# Substitutions in a minibinder for a Lacticaseibacillus reverse transcriptase-like protein

The target is a reverse transcriptase-like protein from Lacticaseibacillus, possibly a single domain of it.

Target sequence: MLKLYTDAATKGNPGPSAAGLLIVDGAHTVERGLALGNMDNHSAEFAAAIAGLKLLVQLGYAGQNVTLISDSQVLIDALGNGYSKHHPAALDQLQTLADAFPMLIPTWQNDHRNKGAHTLALRKLAEIEREDG

Starting binder sequence: MSAAARRTFDLGEALAEELIRRGVEKASAESALAFIREHKNNPERYSDAELDEAADIVIVQFKMIRRRHRKASGGGSAEAREVERLLEDFFAQV

The predicted pose of the binder on its target:
Amino acid sequence: MLKLYTDAATKGNPGPSAAGLLIVDGAHTVERGLALGNMDNHSAEFAAAIAGLKLLVQLGYAGQNVTLISDSQVLIDALGNGYSKHHPAALDQLQTLADAFPMLIPTWQNDHRNKGAHTLALRKLAEIEREDG
Amino acid sequence: MSAAARRTFDLGEALAEELIRRGVEKASAESALAFIREHKNNPERYSDAELDEAADIVIVQFKMIRRRHRKASGGGSAEAREVERLLEDFFAQV
């Protein structure tokens, strides 16, 4: 099954944020880092997941089953419950993007198991800070 | 396998089969059915914790199917109301 790892890094809370996206398709991997702008840490995790699902569609993975892996319990709970008190618009966007995939499995893993995406997010955040400073 | 996970797999299998027969969210219902059957028919491949998690995943998938169905149908027809009832009966039992 196709795996999408997402993580976000934010300097401060709120502050400049970046996403790390790792797609694992058997032996094939795709790695991306991207700027998210300024937001709080929980909002950044939702934005990273949104960016990850968009990237899957862009790469032609629509129609496949996907495991979405994150260390954000807020994100994974929202997807599992179908409800978010504080991030309803982001959840709605995730659910709409999920329509491209017959099955989307939200999975929580601790930060030690999400190191690839975390490293990509930190690298992008460091790049953003160098360009600004 | 816990009794709760077994119940979710049995009810989910029946619901997925009914959705497929009705042509409702067919690709998603087929994916859910395959996932259910893998865990239901091969429980020795998984820990009890993994089977409980798989049962929770089944529930999440039918929540996503309900959302897609509501969006696609607009919710007013007799057929749409019957599909909604089938989904709500499932959620009430798991």
């Amino acid at each position: 099954m196709l795996k999408l790892y997402t993580d976000a890094a934010t300097k401060g809370n709120p502050g400049p944020s970046a996403a790390g996206l790792l797609i694992v398709d058997g032996a094939h991997t795709v790695e991306r880092g991207l700027a998210l702008g300024n937001m709080d840490n929980h909002s950044a995790e939702f934005a990273a997941a949104i960016a990850g699902l968009k990237l899957l569609v862009q790469l032609g993975y629509a129609g496949q089953n996907v495991t979405l892996i994150s260390d954000s319990q807020v994100l994974i709970d929202a997807l599992g419950n179908g409800y978010s008190k504080h991030h309803p618009a982001a959840l709605d966007q995730l659910q709409t993007l999920a329509d491209a995939f017959p099955m989307l499995i939200p999975t929580w893993q601790n930060d030690h198991r999400n190191k690839g995406a975390h490293t990509l997010a930190l690298r992008k955040l460091a790049e953003i800070e160098r360009e600004d400073g | 396998m816990s009794a709760a996970a077994r119940r979710t797999f049995d009810l989910g299998e029946a619901l997925a089969e009914e959705l497929i027969r009705r042509g409702v969210e067919k690709a998603s219902a087929e994916s859910a059915l395959a996932f259910i059957r893998e865990h239901k028919n091969n429980p020795e491949r998984y820990s009890d914790a993994e089977l409980d998690e798989a049962a929770d995943i089944v529930i999440v998938q039918f929540k996503m199917i309900r959302r897609r169905h509501r969006k696609a149908s607009g919710g007013g027809s007799a057929e749409a109301r019957e599909v909604e009832r089938l989904l709500e009966d499932f959620f009430a039992q798991v």

Nothing here is measured in a lab: every structure, and every call on a substitution's effect, is a computer prediction.

## The target's acidic patch and the edge of its strand

What happens when Arg67→Met is made in helix 3 of the starting binder?

The substitution is predicted to destabilize the complex. Arg67 forms a salt bridge with target Asp92 and lies against target Gln95. Methionine still reaches Gln95 and adds target Gly82, but has no charge to offer the aspartate. Nearby hydrogen bonds also shift, and binder Ser31 loses its bond to target Asn65. Nonpolar contact seems a poor replacement for the charge pair.

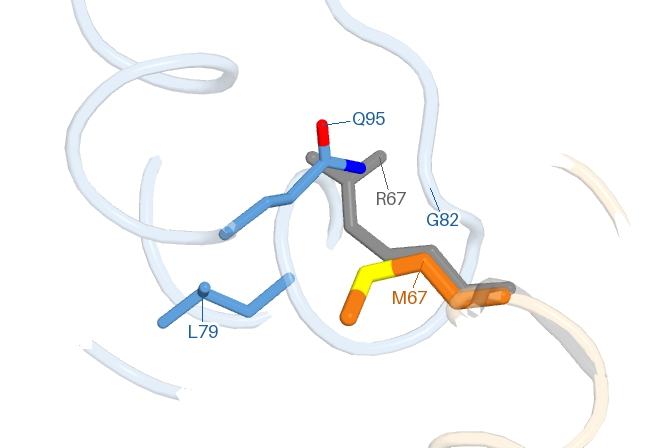
Arg67→Met near target Leu79, Gly82 and Gln95, with the old binder laid onto the new pose; the old side chain is gray, the new one orange and the target's residues blue. These views use one predicted model apiece and draw its polar contacts as dashes; the text follows the consensus of the predictions, so the two can differ.

How does the starting design respond to Ser31→Asn, in helix 2?

Strong destabilization is predicted. Ser31 hydrogen-bonds to target Asn65 and sits against Met103, on a target strand. Asparagine can form hydrogen bonds too, yet the variant has no reliable binding pose. Its larger amide may not fit the geometry that suits a short hydroxyl.

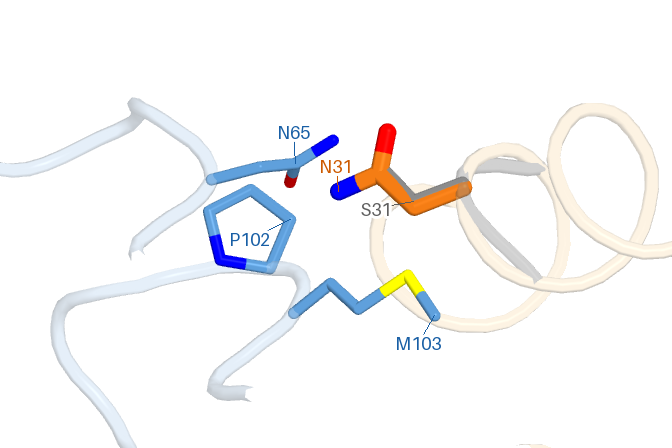
Ser31→Asn near target Asn65, Pro102 and Met103, with the variant laid onto the earlier pose.

What does Lys71→Gln do in helix 3?

It is predicted to destabilize the complex severely. Lys71 forms a salt bridge with target Asp99, which neutral glutamine cannot reproduce. The missing charge may contribute, but with no dependable pose for the variant, the cause remains uncertain.

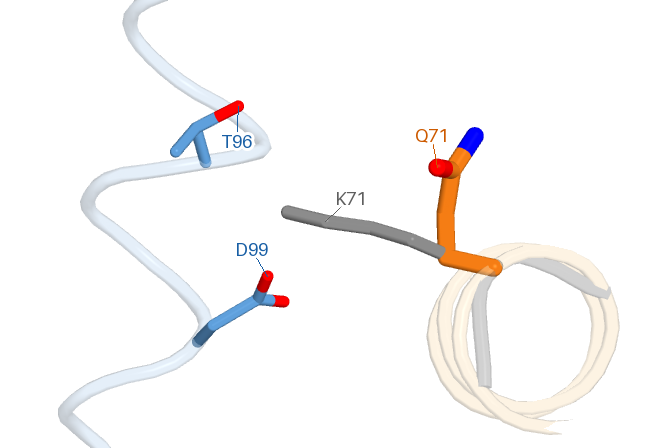
Lys71→Gln near target Thr96 and Asp99, with the variant laid onto the earlier pose.

What is the combined effect of Ser31→Met, Glu53→His and Lys71→Thr?

Together they are predicted to destabilize the complex. Met31 stays against target Met103 but gives up the hydrogen bond to Asn65. His53 loses the glutamate's marginal contact with target Thr107, and Thr71 loses the salt bridge to target Asp99, while binder Arg67 gains a bond to the backbone of target Gln95. The cost cannot be assigned to one substitution. It is smaller than for Lys71→Gln alone, so losing that salt bridge does not always undo the pose.

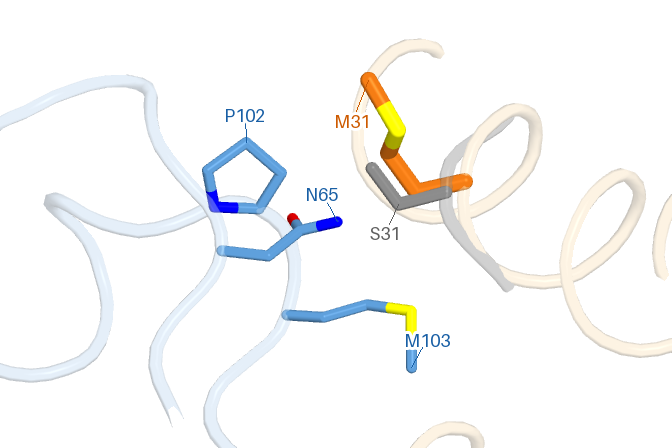
Ser31→Met near target Asn65, Pro102 and Met103.

How does a variant with Ser31→Glu, Lys63→Gln and Arg68→Phe fare?

The prediction is a far less stable complex, with no credible pose. In the starting design, Lys63 only grazes target Gly80 and Asn81, whereas Arg68 forms a salt bridge with target Asp99 and hydrogen-bonds to the backbone of Ala98 and Phe101. Phenylalanine can do neither, and glutamate puts a longer, charged group in the place of Ser31. Either could be responsible.

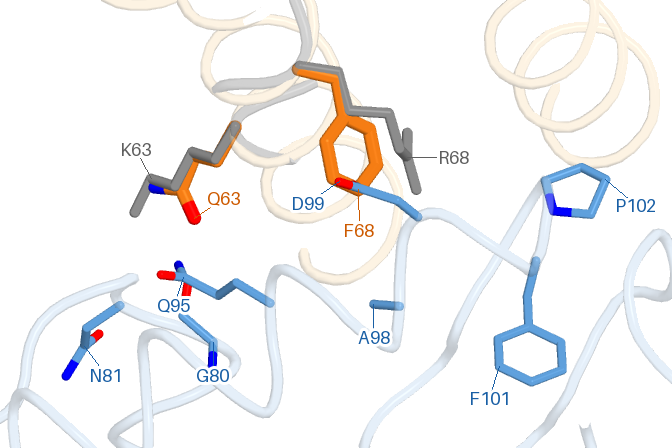
Arg68→Phe and Lys63→Gln near target Gly80, Asn81, Ala98, Asp99 and Phe101, with the variant laid onto the earlier pose.

What follows from Ser28→Tyr, Val60→His and Lys71→Asn?

This set is predicted to destabilize the complex greatly. Tyr28, in helix 2, rests on target Pro102 but trades the serine's hydrogen bond to that residue's backbone for one to the backbone of Asp99. Val60, in helix 3, lies against target Gly80 and Pro106; histidine keeps Pro106 and bonds to the backbone of Leu79 and Leu104. Binder Gln61 switches its backbone bond from target Leu104 to Pro102, and Asn71 makes no lasting contact. New hydrogen bonds need not be gains, perhaps because they displace existing ones.

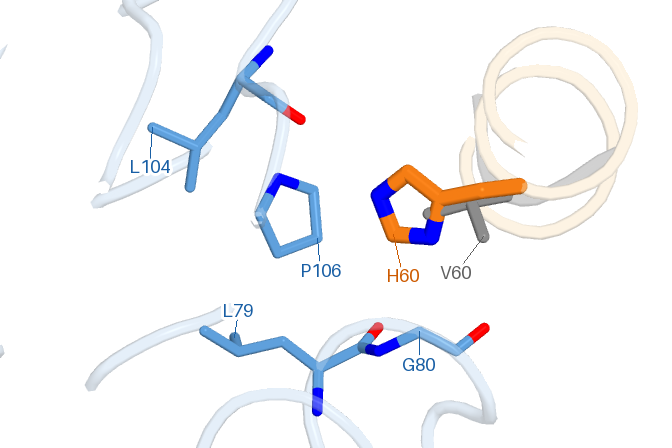
Val60→His near target Leu79, Gly80, Leu104 and Pro106.

What comes of combining Glu53→Thr, Arg67→Glu and Arg68→Tyr?

A large loss of stability is predicted, and no pose can be trusted. Glu53 has little contact to lose, but the two arginines pair with target Asp92 and Asp99. The variant removes both positive charges and adds a negative one toward this acidic patch. Repulsion is a plausible reason, though the substitutions are not separated.

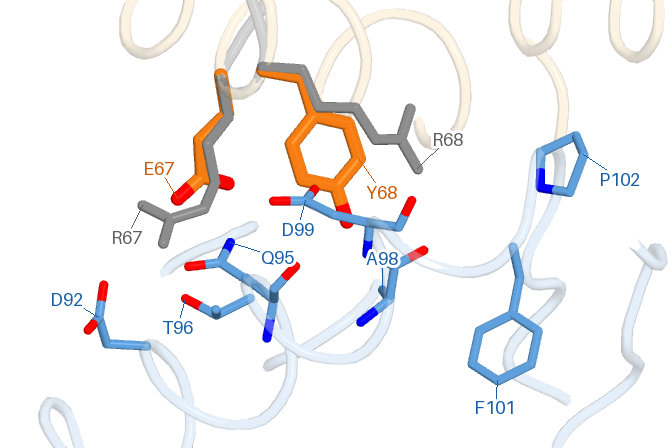
Arg68→Tyr and Arg67→Glu near target Asp92, Gln95 and Asp99, with the variant laid onto the earlier pose.

## Around target Gly80 and Leu104, and the neighboring contacts

What is the effect of Lys63→Arg on its own?

Arg63 is predicted to stabilize the complex. Where lysine only skims target Gly80 and Asn81, arginine hydrogen-bonds to the Gly80 backbone and lies against Asn81. The charge is unchanged, so the benefit probably comes from the longer reach and broad hydrogen-bonding tip of arginine. This variant becomes the best design so far, and Arg63 is carried forward.

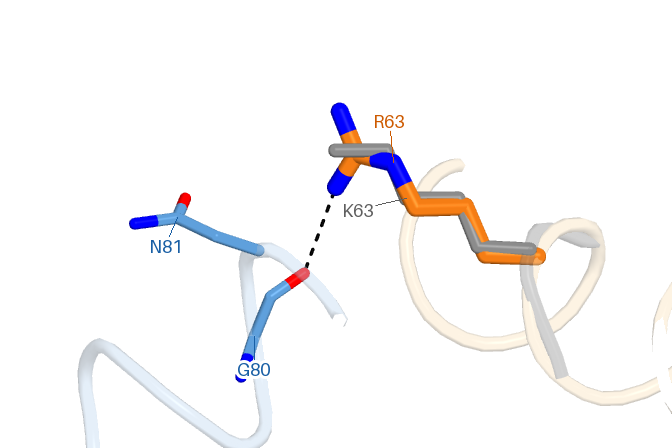
Lys63→Arg near target Gly80 and Asn81.

How does that design respond to Arg63→Tyr, Arg68→Gly and Lys71→Arg?

The three are predicted to destabilize the complex sharply, leaving no reliable pose. Tyrosine replaces the arginine that bonds to target Gly80. Glycine removes the entire side chain that pairs with target Asp99, and it also tends to weaken helices. Keeping a positive charge at binder position 71 does not make up for these changes, although the effect of Arg71 alone is unknown.

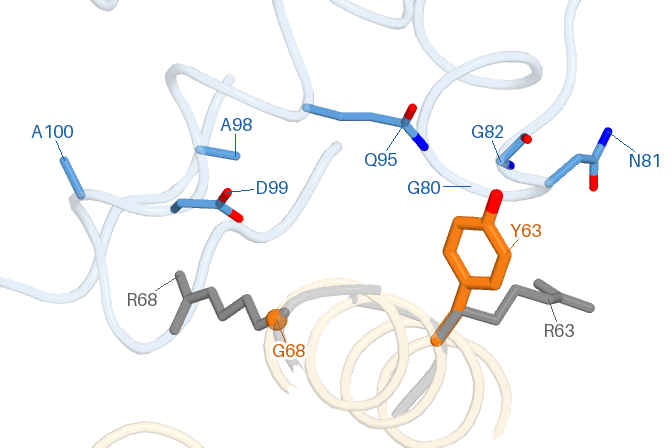
Arg68→Gly and Arg63→Tyr near target Gly80, Asn81, Ala98 and Asp99, with the variant laid onto the earlier pose.

What happens with Ser31→Trp?

The complex is predicted to be much less stable. Tryptophan touches target Asn65, Pro102 and Met103, but the hydrogen bond to Asn65 is gone. Binder Arg68 also loses its bonds to the backbone of target Ala98 and Phe101. The large ring may nudge the binder out of its fit, and the added contact does not appear to replace the serine's bond.

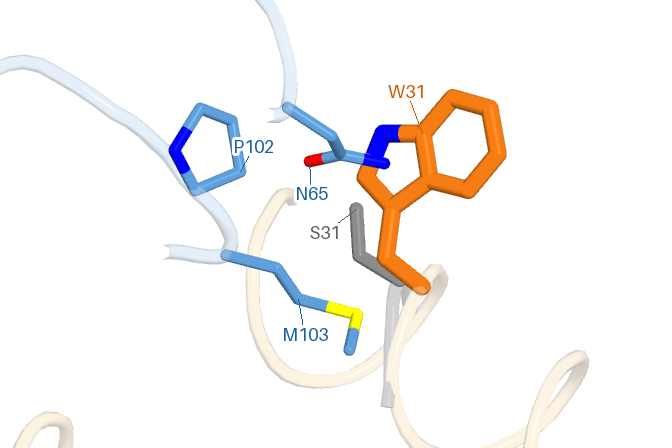
Ser31→Trp near target Asn65, Pro102 and Met103.

What does Arg68→Leu do as a single substitution?

It is predicted to destabilize the complex heavily, and no convincing pose remains. Leucine suits a helix but offers neither a charge for target Asp99 nor hydrogen-bond donors in its side chain. This isolates the importance of Arg68, and suggests that its loss could suffice to explain the variants with phenylalanine, tyrosine or glycine there.

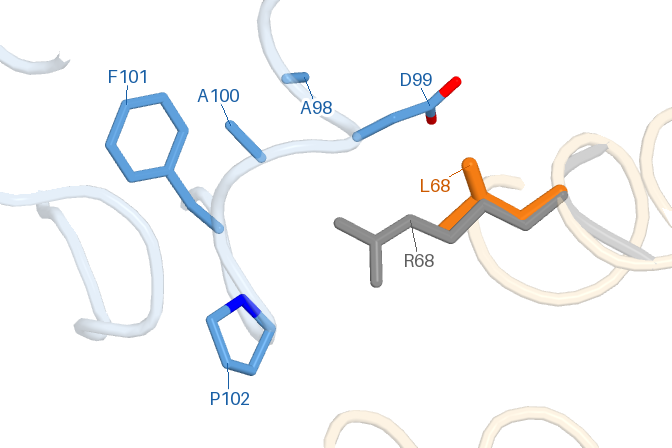
Arg68→Leu near target Ala98, Asp99 and Phe101, with the variant laid onto the earlier pose.

How does Met64→Phe, in helix 3, affect the complex?

The prediction is a more stable complex. Met64 only brushes target Leu79 and Leu104, while phenylalanine settles against Leu104. A broad, rigid ring probably fills this hydrophobic spot better than a flexible chain. Binder Arg68 loses its bonds to the backbone of target Ala98 and Phe101, so those appear dispensable and are unlikely to explain the Trp31 result by themselves. Phe64 joins Arg63 in the best design so far.

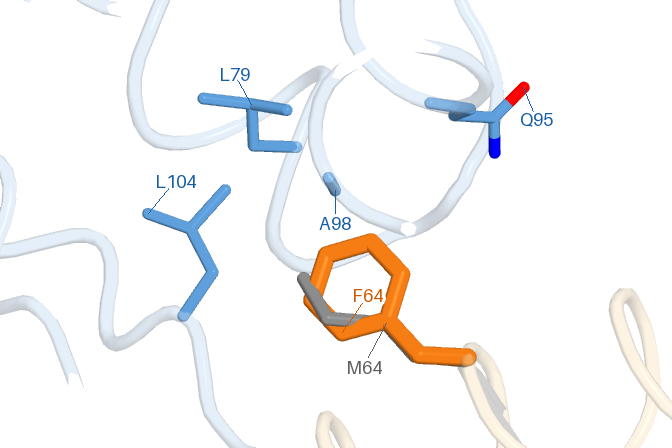
Met64→Phe near target Leu79, Gln95, Ala98 and Leu104.

What results from Ala32→Leu, Val60→Ile and His69→Asn together?

As a group, they are predicted to stabilize the complex. Their own contacts do not explain why: Leu32, like alanine, hardly reaches target Met103, Ile60 meets the same target Gly80 and Pro106 as valine, and position 69 has no lasting contact either way.

The changes show up nearby. Binder Phe64 now also touches target Ala98. Binder Arg67 gains hydrogen bonds to the backbone of target Asp92 and to Gln95, while giving up one to the Gln95 backbone and a salt bridge it had formed with Asp99. Helix 3 may be seated better, but no single substitution can be credited. All three are carried into the best design so far.

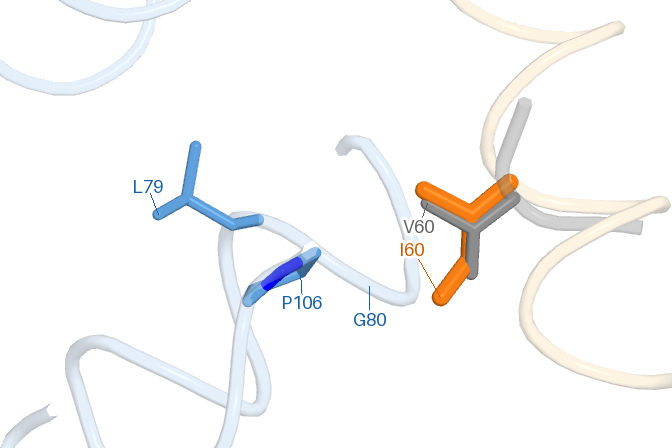
Val60→Ile near target Leu79, Gly80 and Pro106.

## Binder helix 2 and the length of helix 3

What does Ser28→Asp do to this design?

A strong destabilization of the complex is predicted. Ser28 touches target Pro102 and hydrogen-bonds to its backbone. Aspartate makes no lasting contact, and the binder adopts another pose. A carboxylate cannot donate a hydrogen bond as a hydroxyl can, which may explain why this anchor is lost.

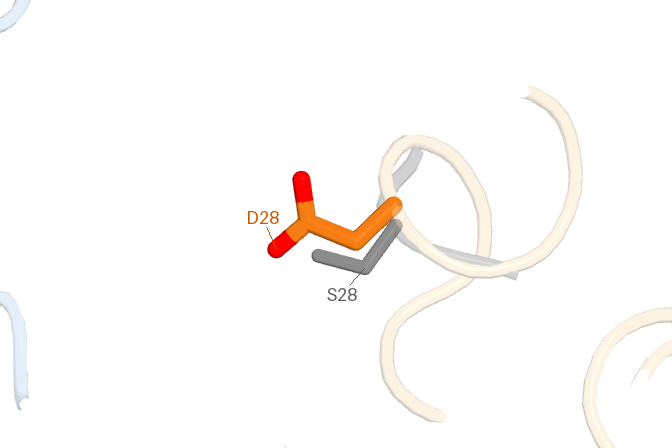
Ser28→Asp, with the old binder laid onto the new pose and no target residue close enough to draw.

How do Leu32→Asn, Phe35→Val and Arg67→His fare together?

They are predicted to leave the complex far less stable. Asn32 remains at the fringe of target Met103, and Val35 still touches it, though with a smaller side chain than phenylalanine. His67 hydrogen-bonds to target Asp92 and touches Gln95 and Thr96, but lacks the arginine's salt bridge and its hydrogen bonds to those two residues. Binder Ser31 also loses its bond to target Asn65. Both helices seem to loosen their hold, and the cost cannot be divided between them.

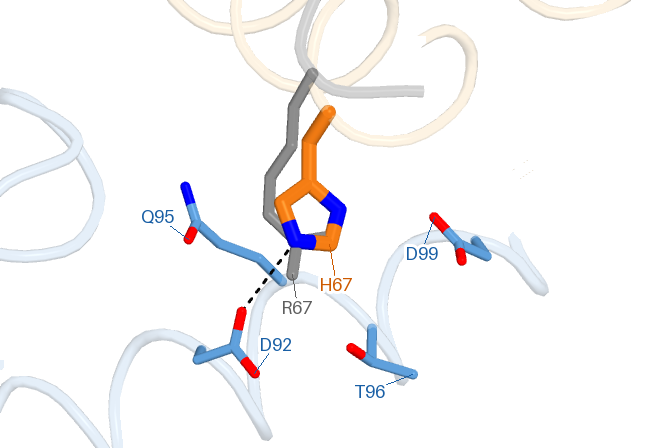
Arg67→His near target Asp92, Gln95, Thr96 and Asp99.

What is the effect of Asp48→Glu in helix 3?

Predicted stability is essentially unchanged. Neither side chain has a persistent contact with the target, and the charge stays the same, so the extra length probably has nothing to act on. The best design so far keeps Asp48.

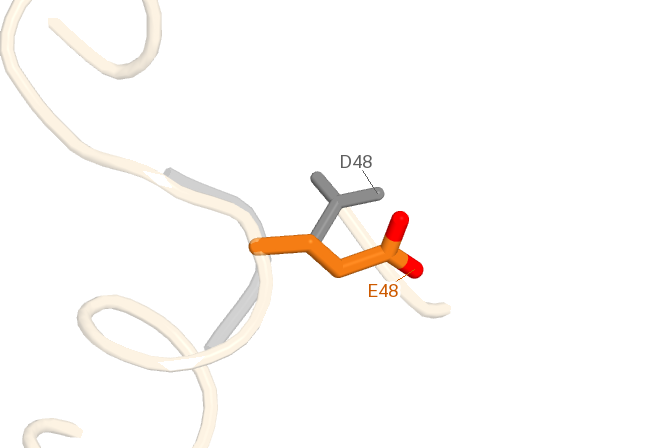
Asp48→Glu, with no target residue close enough to draw.

What happens with Leu32→Arg, Phe35→Tyr and Ile60→Tyr?

The combination is predicted to destabilize the complex drastically, and it yields no dependable pose. It brings a charge and a hydroxyl to the binder positions facing hydrophobic target Met103, and a large ring to where isoleucine meets target Gly80 and Pro106. Crowding or misplaced polar groups could be the cause. Both variants with a ring at position 60 fare poorly, but each has other substitutions.

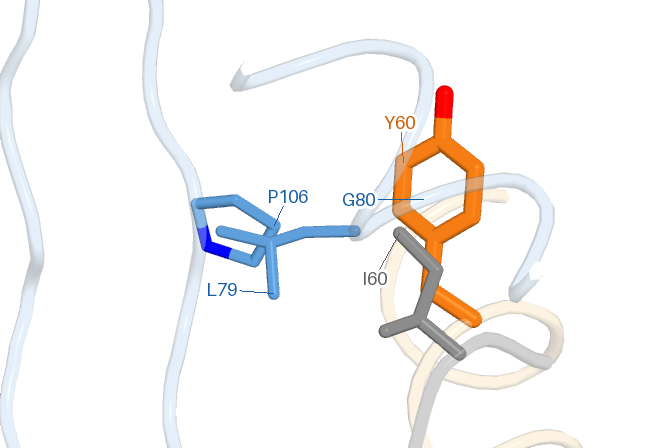
Ile60→Tyr near target Leu79, Gly80 and Pro106.

How does the design respond to Arg63→Leu?

Leucine here is predicted to destabilize the complex. It only grazes target Gly80, and its side chain cannot form the arginine's hydrogen bond to that backbone. Lysine also misses this bond and also ranks below arginine, supporting the inference that the bond is what makes Arg63 useful.

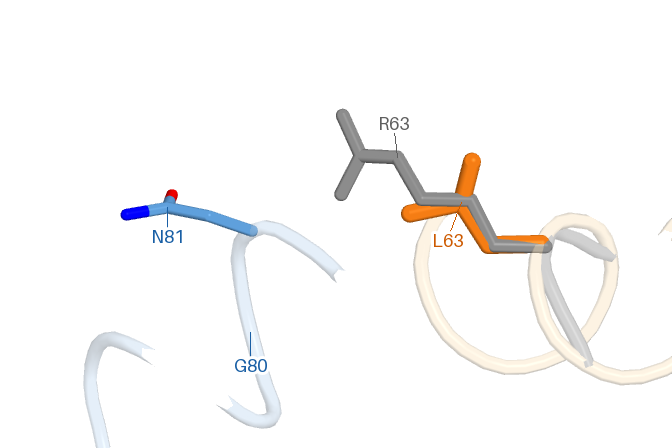
Arg63→Leu near target Gly80 and Asn81.

What does Ser31→Lys do?

The predicted destabilization is large. The binder shifts to a different pose, in which lysine only skims target Pro102 and Met103 and makes no hydrogen bond to Asn65. Polar, charged and hydrophobic replacements for Ser31 all appear in less favorable variants, suggesting that this site suits a small hydroxyl in particular.

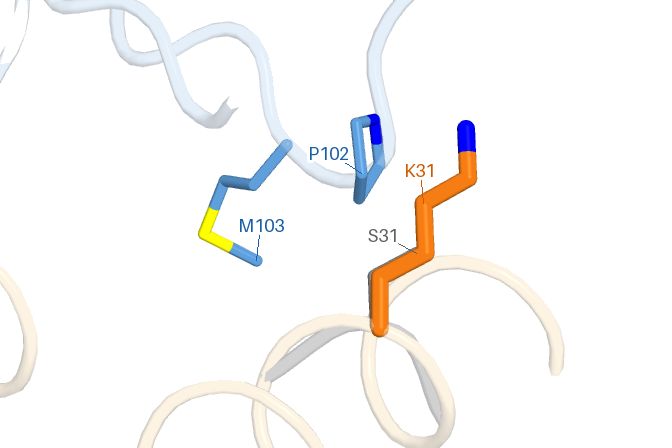
Ser31→Lys near target Pro102 and Met103, with the old binder laid onto the new pose.

## What this target wants from a binder

The best design overall carries Ala32→Leu, Val60→Ile, Lys63→Arg, Met64→Phe and His69→Asn. It is predicted to form a much more stable complex than the starting design, with a confidently modelled interface.

Final binder sequence: MSAAARRTFDLGEALAEELIRRGVEKASAESLLAFIREHKNNPERYSDAELDEAADIVIIQFRFIRRRNRKASGGGSAEAREVERLLEDFFAQV

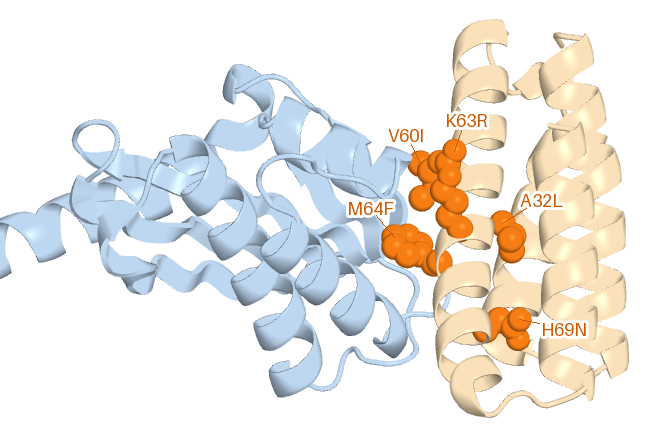
The whole final complex, with the target pale blue, the binder pale orange and the side chains that differ from the start as orange spheres.

On binder helix 2, the predictions favor small hydroxyl side chains: Ser28 for the backbone of target Pro102, and Ser31 for target Asn65. Beside them, Phe35 covers target Met103.

Along helix 3, they favor a hydrophobic face, with Ile57 on target Ile105, Ile60 on Gly80 and Pro106, and Phe64 on Ala98 and Leu104. Binder Gln61 adds a hydrogen bond to the Leu104 backbone. Of these residues, only Phe64 is tested by a single substitution.

Around that face, the predictions favor arginines: Arg63 for the backbone of target Gly80, Arg67 for Asp92, Gln95 and Thr96, and Arg68 for Asp99. Binder Lys71 also seems worth keeping, since every variant that replaces it fares worse, although its salt bridge is not among the final design's main contacts.

The predictions argue against larger or charged side chains in place of the two serines, against removing positive charge opposite the target's aspartates and, less certainly, against polar rings at binder position 60. The clearest predicted gains come from positions that only graze the target, given a side chain able to complete a hydrogen bond or fill a hydrophobic gap.